User: Which surface of the target, a bacterial anti-sigma factor antagonist, does this 80-residue minibinder cover?

Target sequence: MSSLSFLEKTYLNWSVLSVDGQIDSKTVGEFKEALDQKLLTSKCLAIDLTLVRFMSSAGLRALLVLHHQTSSQGLSLVFVGINEDIQDVMRVTGFHQHFTLVSSLDELQPAVQ

Starting binder: MSEKEKKILIKMIEIMEEVFEIWFEFYMRLKRAVRRLKREGDEKNAYKLKIYERYLPSMRENLKEMNPELNKAILILLNN

Modelled complex:
Amino acid sequence: MSSLSFLEKTYLNWSVLSVDGQIDSKTVGEFKEALDQKLLTSKCLAIDLTLVRFMSSAGLRALLVLHHQTSSQGLSLVFVGINEDIQDVMRVTGFHQHFTLVSSLDELQPAVQ
Amino acid sequence: MSEKEKKILIKMIEIMEEVFEIWFEFYMRLKRAVRRLKREGDEKNAYKLKIYERYLPSMRENLKEMNPELNKAILILLNN
């Protein structure tokens, strides 16, 4: 039985949500809820997925929905540390075309609101 | 969009997501199996590897065709 762990912090005015665990059919609900909470409270969101080794299609779609929601509200969104396997499938399916991706938090510029 | 139309679209999206997830998981499992077999280099699995590699492109193409349509339907629902 797996579950997700979340850590929140502020980095260069980004509201950072760090996720630890696998995002699959059993955990994607927790993931979606955490994303929704950050959307309600933040204008510049960084979703740190460095510790996520697997993501189901539902997980990837949650990222797309978040992207759509932040874009429609004029908010900033960046995804951090998505591994090569996940990036490859994003590329194949077309998910990545919409996302701002960086390899690590160190690559972020100070958030501009 | 009417509430009746919205309910129908939600049902269609649920079915589409279920189908897509099955293909997505199958593709990911096949891709991982190919990577593992290449790393191991065991001659007794050479035929299996050949077959797996033959089918990866078609599975990839299926996902590439399906995902935009599913995303489009979901975004329509979100905007209404």
């Amino acid at each position: 039985m797996s579950s997700l762990s979340f850590l929140e912090k502020t980095y260069l005015n980004w509201s950072v949500l760090s996720v630890d665990g696998q995002i699959d059919s059993k955990t994607v609900g927790e993931f979606k809820e955490a994303l929704d909470q950050k959307l309600l409270t933040s204008k510049c969101l960084a979703i740190d997925l460095t510790l996520v080794r697997f993501m189901s299609s539902a997980g990837l779609r949650a990222l797309l929905v978040l992207h759509h929601q932040t874009s429609s509200q004029g908010l900033s969104l960046v995804f951090v540390g998505i591994n090569e396997d996940i990036q490859d499938v994003m590329r194949v399916t077309g998910f990545h075309q919409h996302f701002t991706l960086v390899s690590s938090l160190d690559e972020l510029q100070p958030a501009v609101q | 969009m009417s509430e009746k139309e919205k309910k129908i679209l939600i049902k269609m999206i649920e079915i589409m997501e279920e189908v897509f997830e099955i293909w997505f998981e199958f593709y990911m499992r096949l891709k991982r199996a190919v990577r593992r077999l290449k790393r191991e280099g065991d001659e007794k699995n050479a035929y299996k590897l050949k077959i797996y590699e033959r089918y990866l492109p078609s599975m990839r193409e299926n996902l590439k065709e399906m995902n935009p349509e599913l995303n489009k339907a979901i975004l329509i629902l979100l905007n209404n």

Reply: It covers a mostly helical patch. Binder helix 1 lies against target S56, S57, L60 and V89 and reaches the acidic D85 and D88. Binder helix 2 runs from target V92, T93 and F95 past R61 to V65 and H68. All structures and outcomes here are computed predictions, untested by experiment.

User: Call the best design so far the parent. What does the replacement R32Y do in the first trial?

Reply: Binder R32, on helix 1, only grazes target F54. With tyrosine, the modelled interface deteriorates sharply. No reliable binding pose emerges, and so faint an original contact does not explain why.

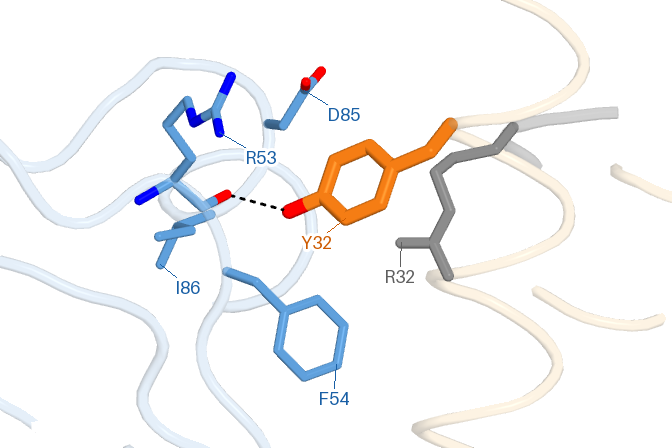
Binder R32Y, with the old side chain gray, the new one orange, and target R53, F54, D85 and I86 blue. The close-ups each come from a single predicted structure, whose polar contacts are dashed; the description keeps to bonds found in a majority of the models.

User: What about R35V, a turn along the same helix?

Reply: Binder R35 forms a salt bridge with target D85. Predicted binding is essentially unchanged, and the parent stays. Valine makes no lasting contact, but binder R32 now pairs with D85, which probably compensates.

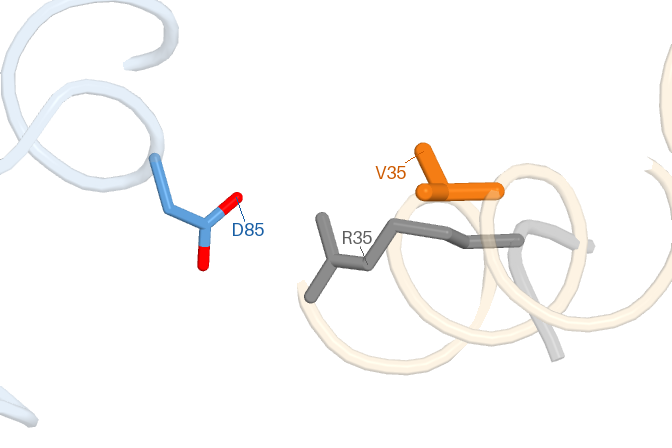
Binder R35V beside target D85.

User: How does N67E fare on helix 2?

Reply: Binder N67 hydrogen-bonds to target R61 and the backbone of T93, and rests against T93 and F95. The replacement is strongly disfavored by the calculation. The binder cannot be placed with confidence. Asparagine can donate a hydrogen bond to a backbone carbonyl, whereas glutamate cannot, and its extra length and charge may suit this site poorly.

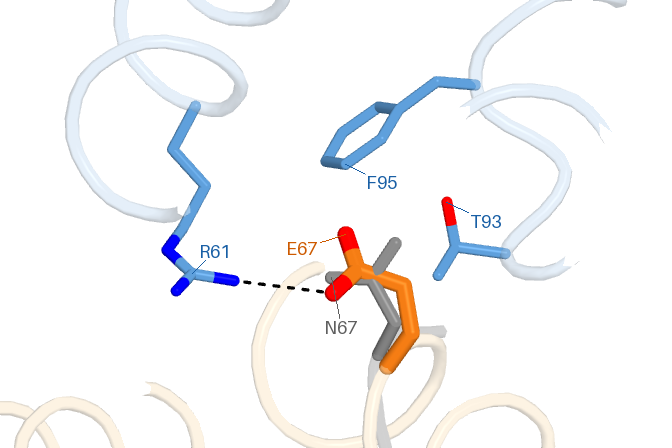
Binder N67E with target R61, T93 and F95.

User: And N71V?

Reply: Binder N71, on helix 2, hydrogen-bonds to target R61 and touches target L64. The result is a large predicted loss. There is no dependable pose to inspect, but a valine side chain cannot hydrogen-bond, so losing the link to R61 is a plausible cause.

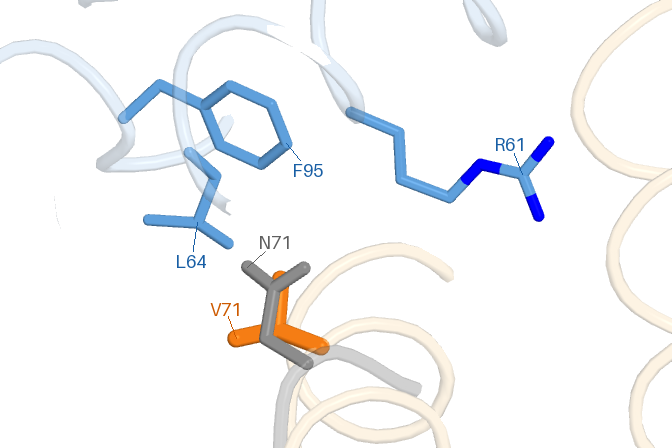
Binder N71V with target R61, L64 and F95.

User: What happens with E17L?

Reply: Binder E17, on helix 1, makes only marginal contact with target R61. Predicted binding is greatly reduced. No convincing pose is found. An acid near R61 may offer an attraction that leucine cannot, though the contact alone hardly accounts for the effect.

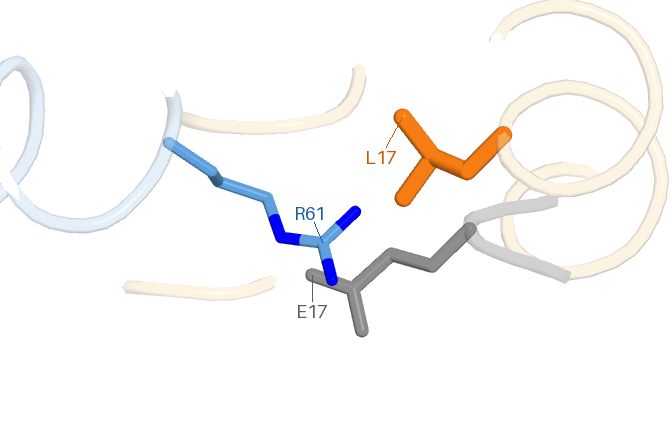
Binder E17L near target R61.

User: What does N79D do?

Reply: Binder N79, at the end of helix 2, hydrogen-bonds to target H68. The modelled interface improves, and N79D joins the parent. Aspartate keeps that hydrogen bond, and its charged carboxylate may be a better partner for histidine than the neutral amide.

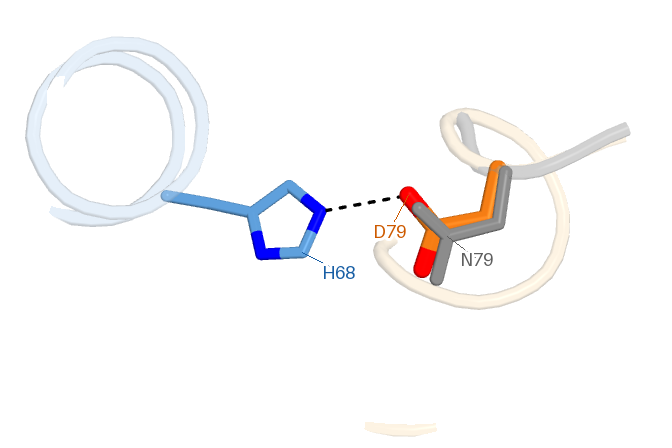
Binder N79D beside target H68.

User: Back at position 32, how does R32M compare?

Reply: In this parent, binder R32 brushes target F54 and D85. Methionine brings a predicted loss and is not kept. It has no persistent target contact, and binder L78 loses its packing against target H68. Both methionine and tyrosine remove a positive charge near D85, which may contribute to both results.

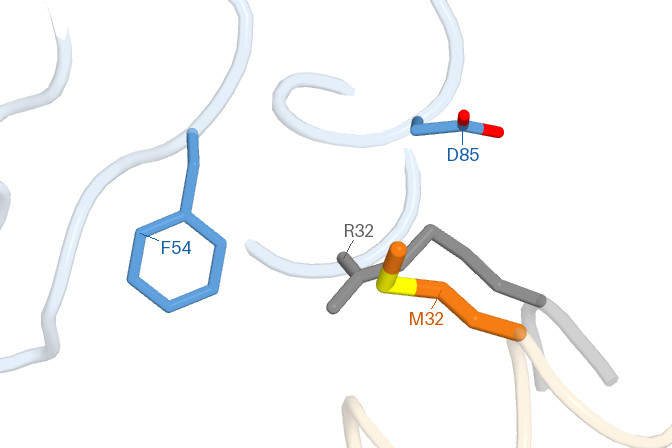
Binder R32M with target F54 and D85.

User: What about L75H?

Reply: Binder L75, on helix 2, lies against target H68. The calculation strongly disfavors histidine here. It yields no trustworthy pose, perhaps because this position needs a nonpolar surface and histidine is too polar.

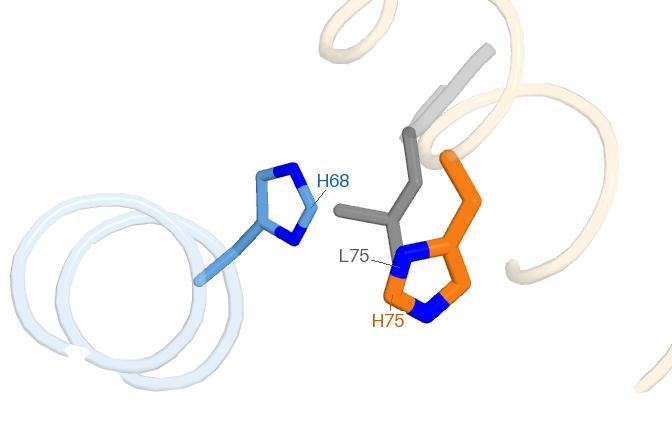
Binder L75H beside target H68.

User: And L75F at the same position?

Reply: The parent again has leucine against target H68. Predicted binding is improved, so L75F is carried forward with N79D. Phenylalanine keeps the H68 contact, while binder F24 gains packing against target F95, and binder Y27 and K64 against target T93. In exchange, binder E17 loses a salt bridge to target R61, and binder E21 its hydrogen bonds to the backbone of target S57 and A58. A large nonpolar ring may suit H68 and settle the helices a little differently.

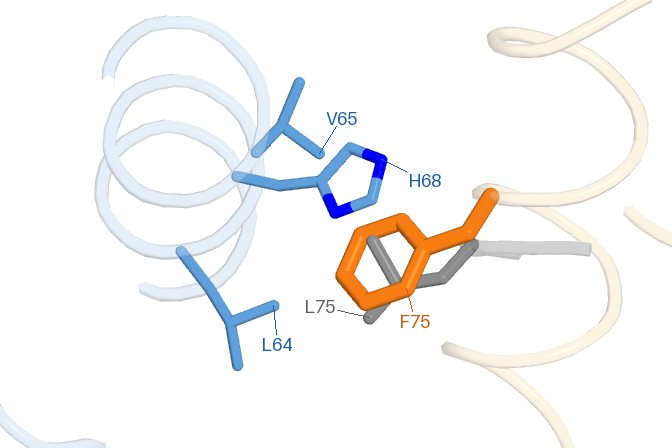
Binder L75F with target L64, V65 and H68.

User: What comes of L70E?

Reply: Binder L70, on helix 2, leans on target R61. The modelled interface deteriorates, so leucine stays. Glutamate holds no steady contact, and the binder adopts another pose. Although an acid could pair with arginine, this position probably relies on nonpolar packing against the side chain.

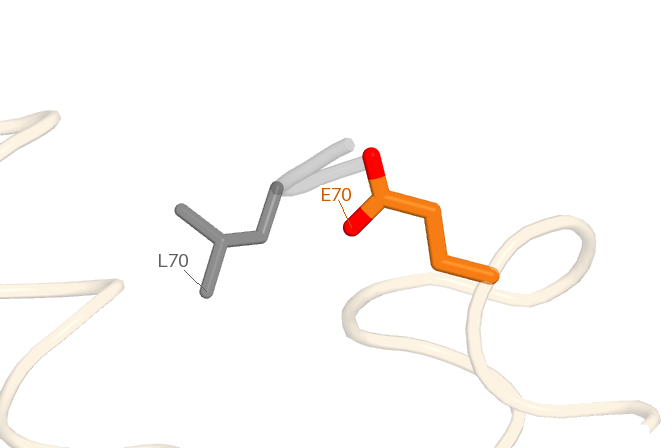
Binder L70E, with the old binder laid onto the new pose and no target residue close enough to draw.

User: How does F20L fare?

Reply: Binder F20, on helix 1, sits against target S57 and F95. Leucine causes a large predicted loss. It only skims target S57 and R61. Binder F24 loses target F95, and binder Y27 and L63 lose target T93, although binder E21 regains its backbone hydrogen bonds and packs against S57. The larger ring seems to support the packing around it.

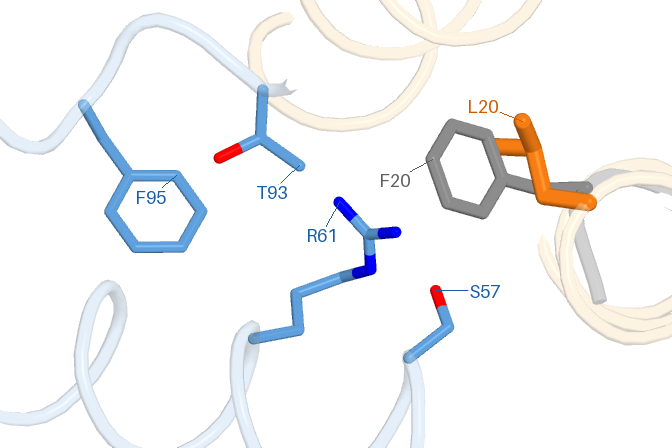
Binder F20L with target S57, R61, T93 and F95.

User: What does K31R do?

Reply: In this parent, binder K31 on helix 1 has only glancing contact with target D88 and V89. Arginine is favored by the calculation and joins N79D+L75F in the parent. It forms salt bridges with target D85 and D88 and lies against V89. Its longer reach and broad guanidinium group probably let it span both acids.

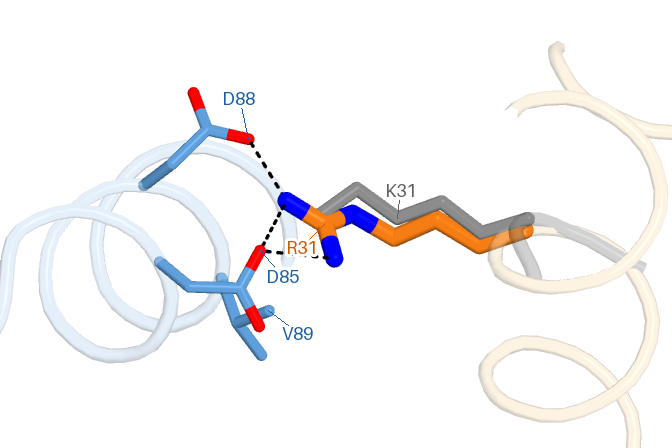
Binder K31R with target D85, D88 and V89.

User: And E21Q?

Reply: Binder E21, on helix 1, hydrogen-bonds to target S57. Predicted binding is about the same, and the parent keeps glutamate. Glutamine scarcely reaches S57, suggesting that this hydrogen bond adds little in the current parent.

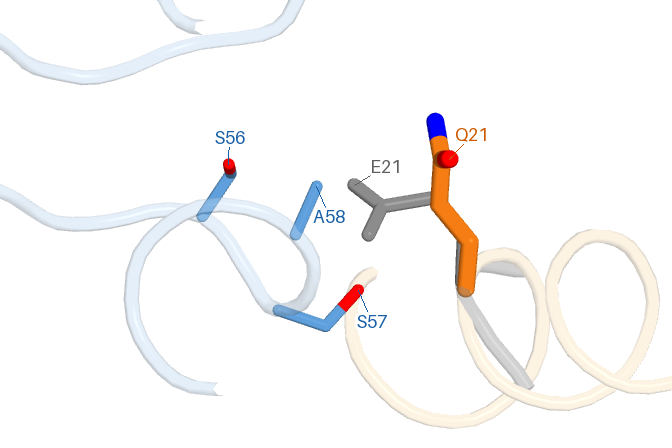
Binder E21Q with target S56, S57 and A58.

User: What about S2T?

Reply: Binder S2 sits in a loop at the start of the chain, without regular target contact. The modelled interface is effectively unchanged, so serine stays. Threonine does not engage the target either, which likely explains the indifference.

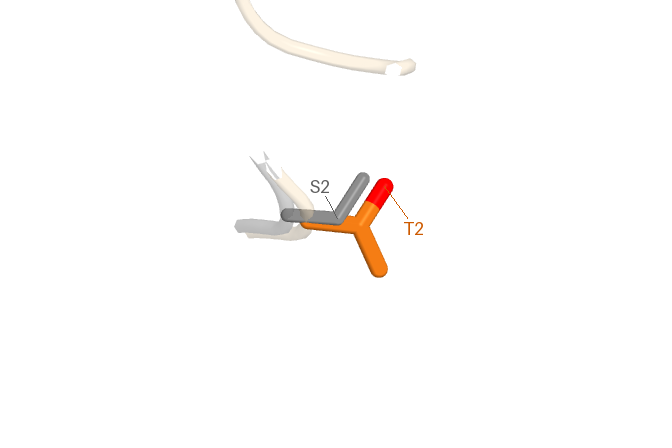
Binder S2T, with no target residue close enough to draw.

User: How does L70E behave now that the parent has R31?

Reply: Binder L70 still rests on target R61. This time predicted binding is greatly reduced. Glutamate again finds no stable partner and the pose changes, so the salt bridges on helix 1 apparently cannot make up for the missing leucine.

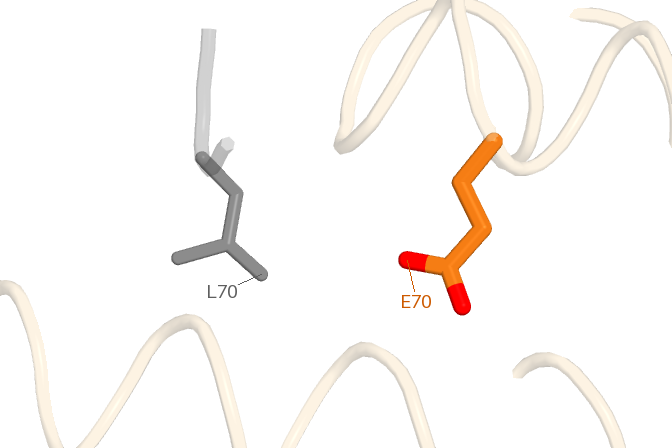
Binder L70E in the R31 parent, with the old binder laid onto the new pose and no target residue within drawing range.

User: And the shorter acid, L70D?

Reply: It replaces the same leucine against target R61. The modelled interface deteriorates badly. Aspartate makes no sustained contact, and the binder again sits differently. Both acids point to a likely need for hydrophobic packing here, even beside a positive charge.

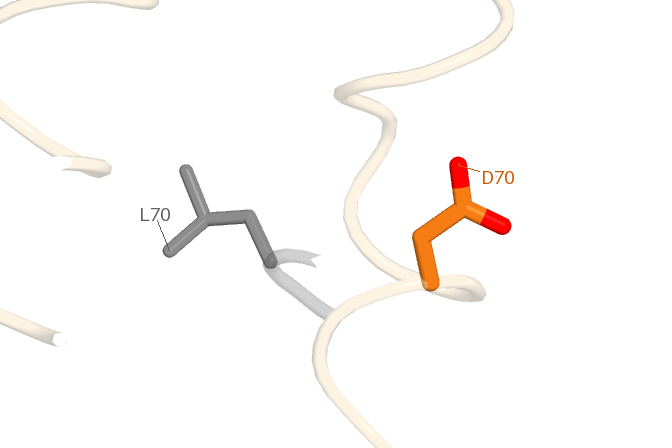
Binder L70D, with the old binder laid onto the new pose and no target residue near enough to show.

User: What happens with R31S?

Reply: Binder R31 bridges target D85 and D88 and touches V89. Serine gives a predicted loss, so arginine stays. The short side chain makes no lasting contact, and binder R35 also loses its salt bridge to D85. Binder Y27 gains packing against target V92, apparently too little to offset the lost charge pairs.

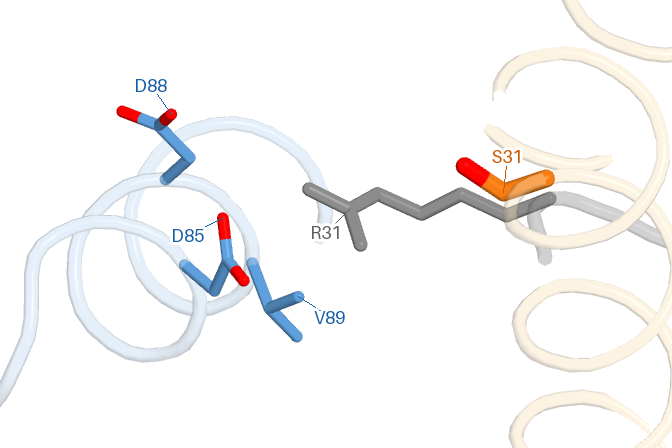
Binder R31S with target D85, D88 and V89.

User: Which design is best overall?

Reply: It is K31R+L75F+D79 in place of the starting asparagine, written K31R+L75F+N79D, with a confidently modelled interface and a large predicted gain over the start.

Final binder: MSEKEKKILIKMIEIMEEVFEIWFEFYMRLRRAVRRLKREGDEKNAYKLKIYERYLPSMRENLKEMNPELNKAIFILLDN

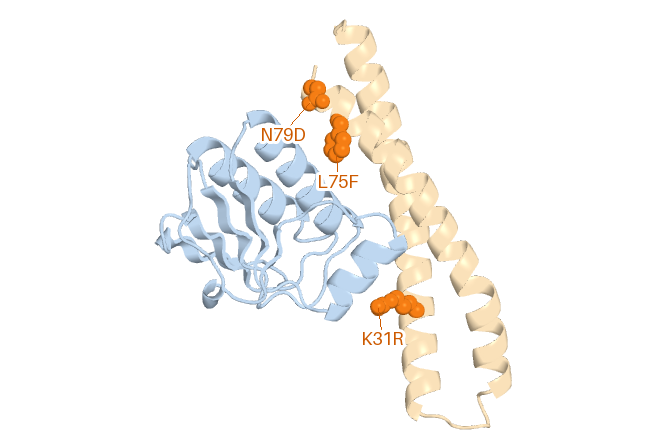
The whole final complex, with the target pale blue, the binder pale orange and the side chains of K31R+L75F+N79D as orange spheres.

User: What does this target want from a binder?

Reply: The predictions favor a nonpolar center, with binder F20 and F24 against target S57 and F95. Position 20 prefers the aromatic ring to leucine, while F24, which also covers target L60, V89 and T93, is judged from its contacts alone. Around target R61, they favor leucine at binder position 70 for packing and asparagines at 67 and 71 for hydrogen bonds, with N67 also reaching the backbone of target T93 and G94.

At one edge, target D85 and D88 are best served by arginine at binder position 31. At the other, target H68 is best matched by phenylalanine at binder 75 and aspartate at 79. Binder positions 2, 21 and 35 tolerate the replacements tried.

The calculations disfavor acids at binder 67 or 70 despite the nearby arginine, along with valine at 71, histidine at 75 and serine at 31. They also favor keeping binder E17 and R32 over the hydrophobic replacements tried, even though those charged residues start with only faint target contact.